Scientist: The target is endoribonuclease YbeY from Betaproteobacteria: MINPLSVPNYSLEITLQFSSPTLQKKWAPKLPIRRVKKWVQSSLEGPAEFTLLFVGNAQSRKLNQTYRNQDHATNVLTFSLDLPSSKNPKTCADLIFCIPVINQEARAQKKDPIKHLTHLIIHGVLHAQGYDHENTKQASDGKPRNRYLKKTGY

The starting nanobody is: QVQLQESGGGLVQAGDSLRLSCTTSGSIFDFRTMGWFRQAPGEEREFGASINSFNNTNYADSVKGRFTISRDNAKNTVYLQMNSLKAEDTAVYYCAASRLLSSRSAERYDYWGQGTQVTVSS

Where do they meet?

Colleague: Mostly across the target's strands and a helix. With sequential numbering, not an antibody scheme, the binder's F31 in CDR1 rests against target L63, Y67, F79 and I96. In CDR2, N52 hydrogen-bonds to target Q17 and F54 covers target S19 and L53. In CDR3, L101 lies on target T51, L53 and D94. All structures and binding changes here are computed, with no measurement to confirm them.

Scientist: What do the binder substitutions N58E and R104T do?

Colleague: Predicted binding is far weaker. N58 grazes target T15, and R104's backbone hydrogen-bonds to target E49. The variant has no reliable pose, so neither substitution can be singled out.

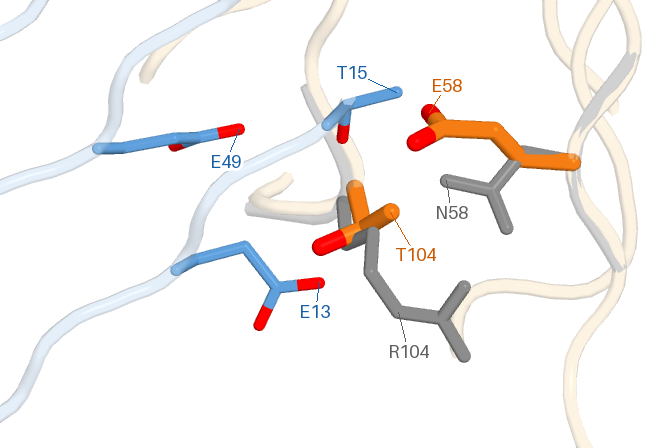
R104T and N58E laid onto the earlier pose near target E13, T15 and E49, with old side chains gray, new ones orange and target residues blue. Dashes in these pictures mark polar contacts in a single prediction; only those that persist from model to model count as bonds in the text.

Scientist: How about S103M, S105Y and D110N in CDR3?

Colleague: That variant scores far below the start and cannot be placed confidently. Methionine may cost S103's hydrogen bond to target E49, but S105, which brushes target E49 and K90, also grows, and D110 loses its charge.

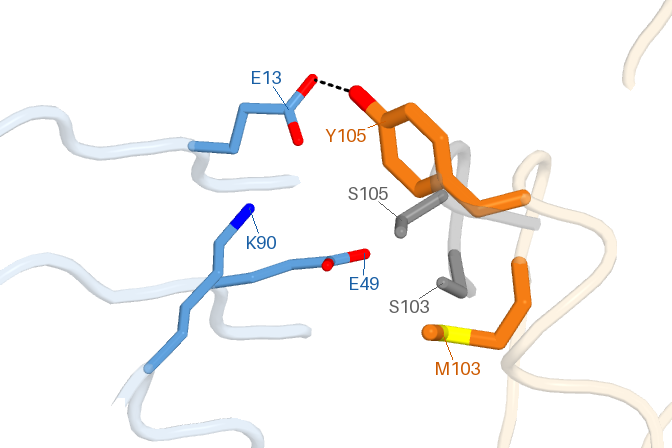
S105Y and S103M beside target E13, E49 and K90.

Scientist: And S53D alone?

Colleague: It is expected to help, and becomes the incumbent, the design we build on. Neither side chain at this CDR2 position steadily touches the target. The pose shifts, but direct contacts don't explain the gain.

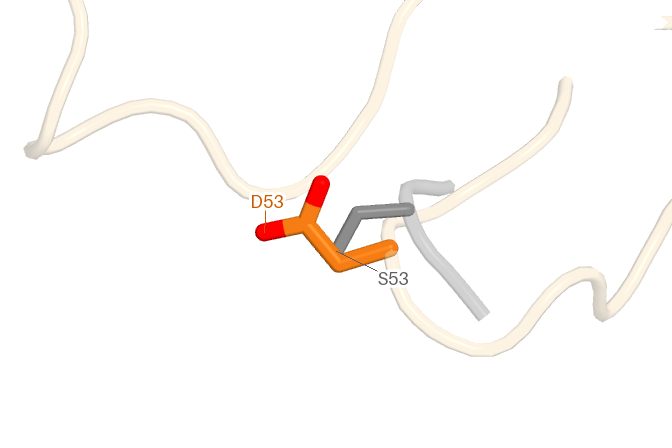
S53D, with no target residue close enough to draw.

Scientist: What about N56Q, S102K and R108E?

Colleague: They score far below the incumbent, leaving the pose uncertain. In the incumbent, N56 hydrogen-bonds to the backbone of target F18, and R108 forms a salt bridge with target E49. Reversing that charge plausibly causes repulsion, while lysine may crowd the strands that S102 skims.

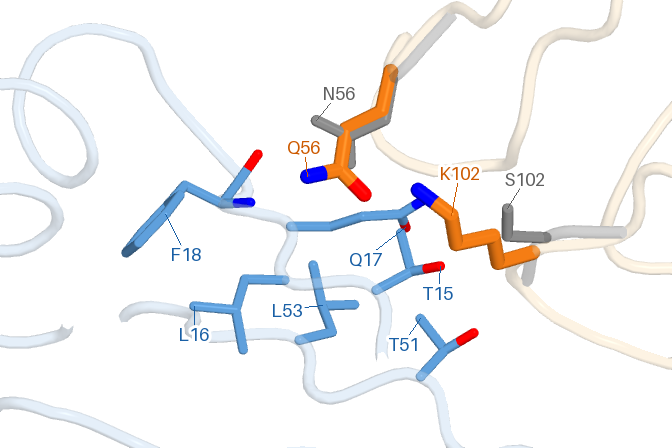
S102K and N56Q laid onto the earlier pose near target T15, Q17, F18 and T51.

Scientist: Suppose we make F29L, N52Q and F54L.

Colleague: Predicted binding is about the same, so the incumbent stays. Position 29 still grazes target Y67, Q52 loses the hydrogen bond to target Q17, and L54 leaves target S19 and L53 for K62 and L63. In the shifted pose, binder R32 pairs with target D94 and binder D53 hydrogen-bonds to target Y67, which may compensate.

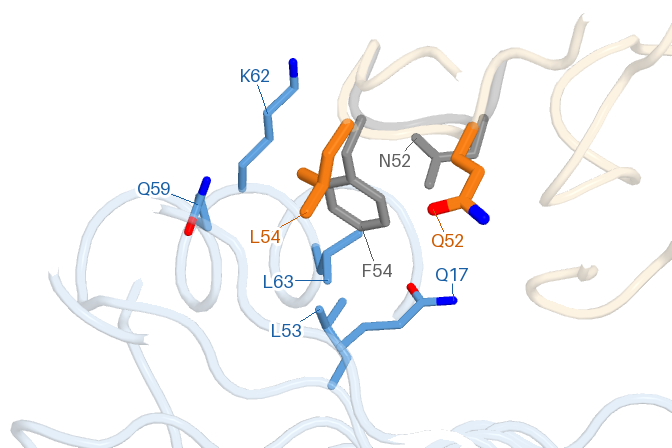
F54L and N52Q, with the old binder laid onto the new pose, near target Q17, L53, K62 and L63.

Scientist: What happens with N58E and S105R?

Colleague: Predicted binding is stronger, and both are carried forward. Previously without steady contact, position 105 now forms salt bridges with target E13 and E49, despite the target's positive K90 nearby. E58 only brushes target T15. The charge pairing is a plausible cause, though it isn't isolated.

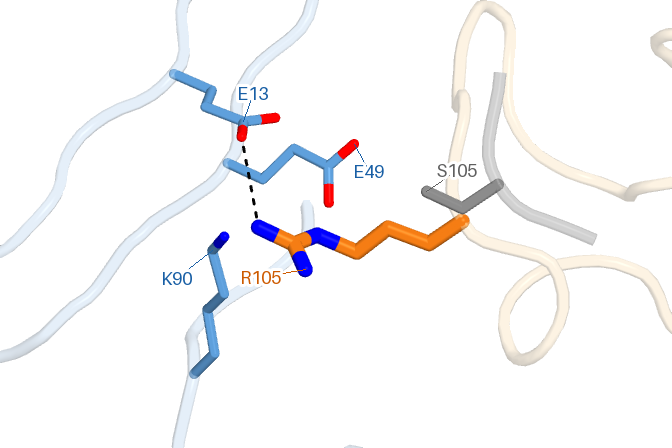
S105R beside target E13, E49 and K90.

Scientist: And N55G with L100F?

Colleague: The pair scores below the incumbent. Position 55 has no steady contact either way. Phenylalanine meets target L81 and C92 just as leucine does, but binder R99 loses its contact with target L81, perhaps displaced by the ring.

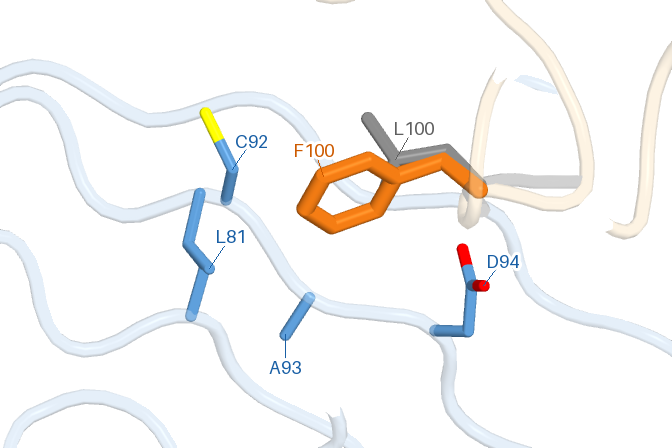
L100F beside target L81, C92, A93 and D94.

Scientist: How do N52D and L101M fare?

Colleague: They are expected to hurt greatly. Both positions lose their hydrogen bonds to target Q17, and M101 keeps target D94 but gives up T51, L53 and I96. The pose shifts, and binder N56 releases target Q17 and F18. This strand surface seems to suit a neutral amide and a branched leucine.

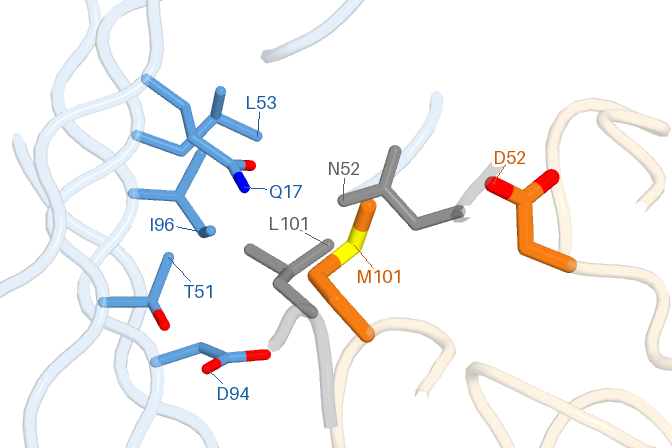
L101M and N52D among target Q17, T51, L53, D94 and I96.

Scientist: What of E58D, R105L and Y111M?

Colleague: The variant scores level with the incumbent and isn't kept. D58 and M111 make no steady contact, and L105 forfeits the salt bridges to target E13 and E49. Those bridges therefore look dispensable, unless the other substitutions offset their loss.

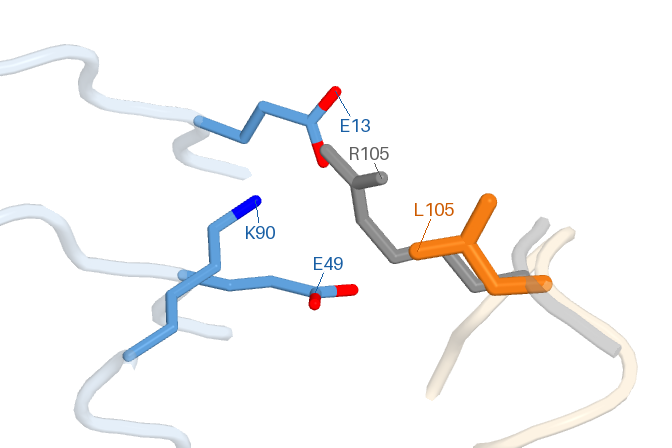
R105L beside target E13, E49 and K90.

Scientist: And D30S in CDR1?

Colleague: Predicted binding is essentially unchanged, so D30 stays. Serine settles against target Y67, which aspartate only skims, and binder N56 gains a hydrogen bond to target Q17. Neither brings an evident benefit.

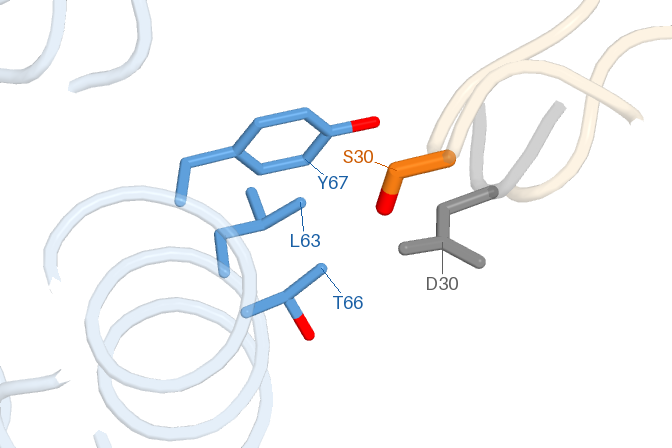
D30S near target L63, T66 and Y67.

Scientist: What about D30F, F54Q and L101S?

Colleague: That scores far below the incumbent, with no dependable pose. F54 and L101 both normally cover target L53, so making them polar probably removes a hydrophobic anchor. The effect of a ring at position 30 can't be separated out.

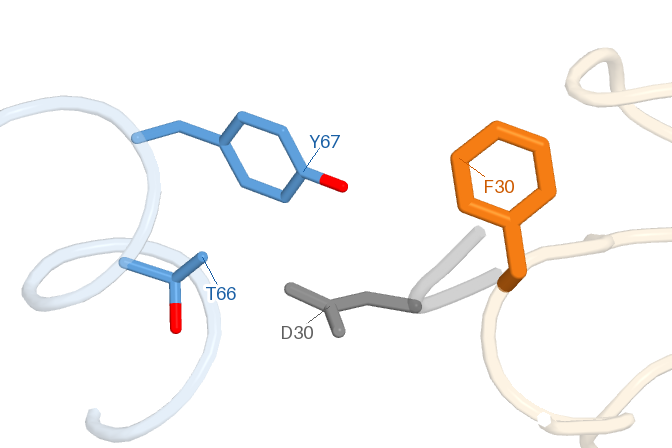
D30F laid onto the earlier pose near target T66 and Y67.

Scientist: And D30I by itself?

Colleague: It is expected to hurt. Isoleucine makes fuller contact with target Y67, but the pose shifts and binder R99 comes off target L81. Since serine is tolerated here, branched hydrophobic bulk may be the trouble.

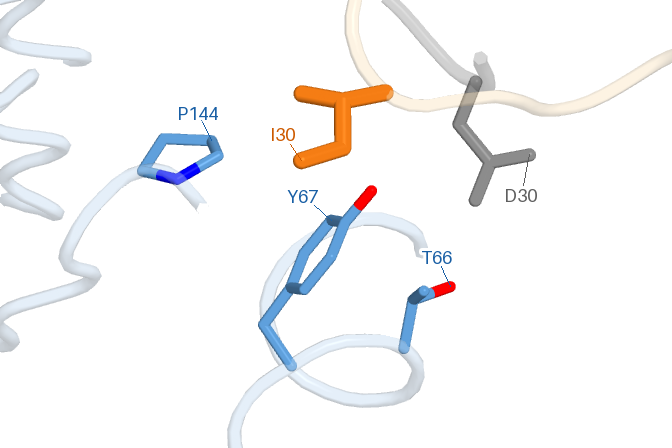
D30I near target T66, Y67 and P144.

Scientist: How does L100F do with E107S?

Colleague: Predicted binding is weaker. Position 107 loses a glancing contact with target N88. F100 retains leucine's partners, target L81 and C92, while binder R99 again loses target L81.

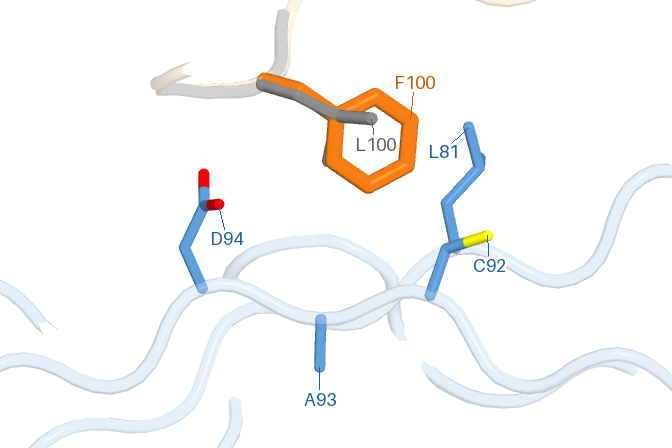
L100F with target L81, C92, A93 and D94.

Scientist: And L100F with R105K and R108A?

Colleague: This variant scores below the incumbent. The ring reaches further, to target A93 and D94, but K105 keeps only the bridge to target E13, and A108 merely grazes target L83. Neither now pairs with target E49, which may matter, and binder R99 loses target L81 as well.

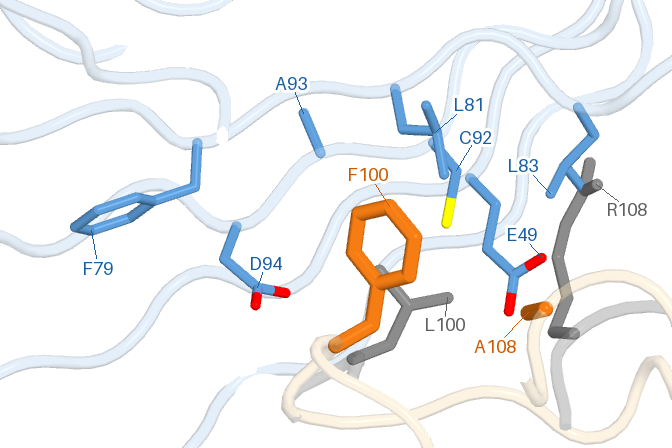
L100F and R108A near target E49, L81, L83, C92 and D94.

Scientist: What about R32Y, N55G and L100F?

Colleague: Together they score above the incumbent and replace it. N55G with L100F scores lower on the same background, so R32Y makes the difference. Yet neither arginine nor tyrosine at 32 steadily touches the target, suggesting an indirect effect, perhaps on loop shape. Binder F31 gains target K62 and T66, and binder F54 gains target V55. That may outweigh what binder R99, L101 and S102 lose at target L81, I96 and T15, respectively.

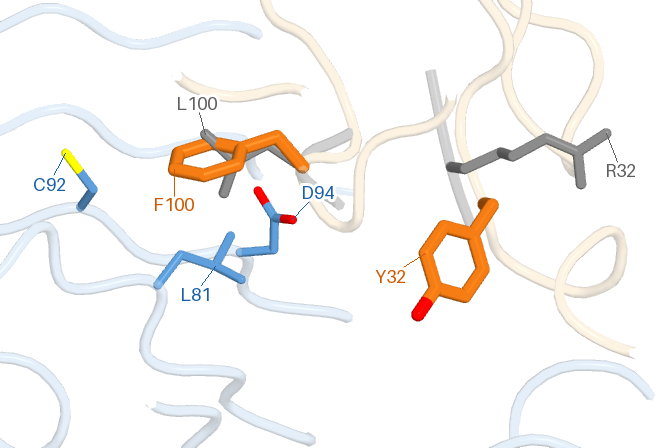
L100F and R32Y, with target L81, C92 and D94.

Scientist: What does F31W do?

Colleague: Predicted binding is much weaker. Phenylalanine fits against K62, L63, T66 and Y67 on the target's helix, whereas tryptophan keeps only T66 and Y67. Binder F54 also loses target V55. The larger ring apparently cannot sit in the same space.

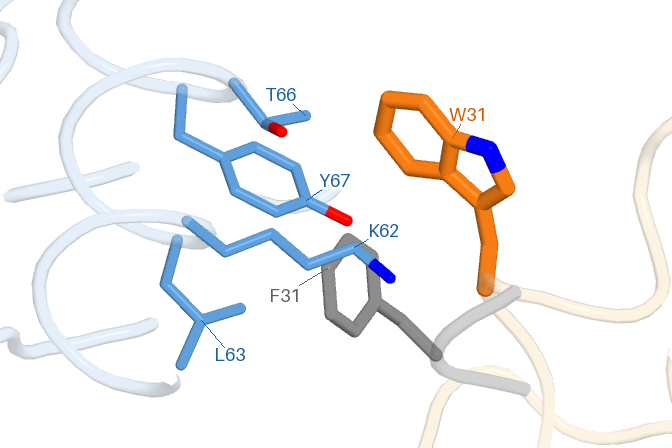
F31W beside target K62, L63, T66 and Y67.

Scientist: And F31L, F54Y and L101I?

Colleague: They are expected to hurt badly, and no trustworthy pose emerges. Each looks conservative, but they remove a ring from the target's helix, add a hydroxyl near target L53 and V55, and move a branch point over its strands. Exact shape probably matters, though the blame can't be divided.

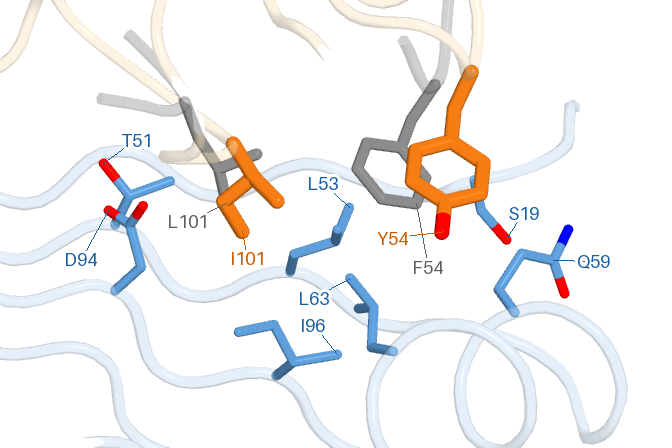
L101I and F54Y among target S19, T51, L53, L63 and D94.

Scientist: Which design comes out best overall?

Colleague: The one carrying R32Y, S53D, N55G, N58E, L100F and S105R, confidently modelled and predicted to bind far more strongly than the start: QVQLQESGGGLVQAGDSLRLSCTTSGSIFDFYTMGWFRQAPGEEREFGASINDFGNTEYADSVKGRFTISRDNAKNTVYLQMNSLKAEDTAVYYCAASRFLSSRRAERYDYWGQGTQVTVSS

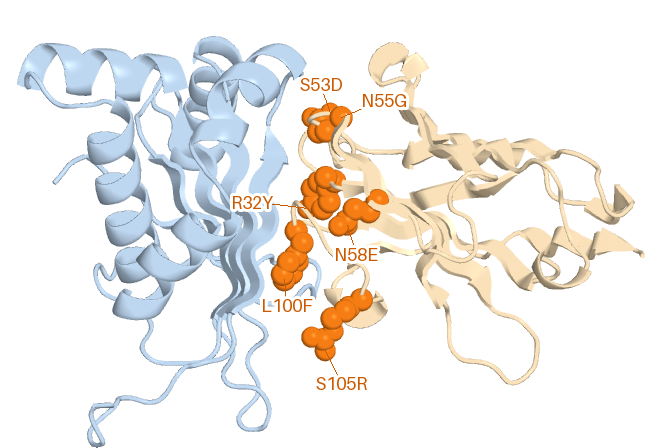
The final complex, with the target pale blue, the binder pale orange and side chains that differ from the start as orange spheres.

Scientist: So what does this target want from a binder?

Colleague: The predictions favor a closely fitted hydrophobic center: phenylalanine at 31 against the target's helix, phenylalanine at 54 spanning target L53, V55 and L63, and leucine at 101 on the strands, its backbone hydrogen-bonded to target Q17 and D94. Around that, they favor asparagines at 52 and 56 for target Q17 and F18, and arginine at 108 for target E49. Position 100 supplies a hydrophobic contact to target L81 and C92, with no evidence that phenylalanine beats leucine. Binder D53 and Y32 are expected to help without steady contacts of their own.

The predictions argue against tryptophan at 31 and isoleucine at 30. Less certainly, because the substitutions come in groups, they also disfavor polar replacements at 54 and 101 and losing the positive charge at 108.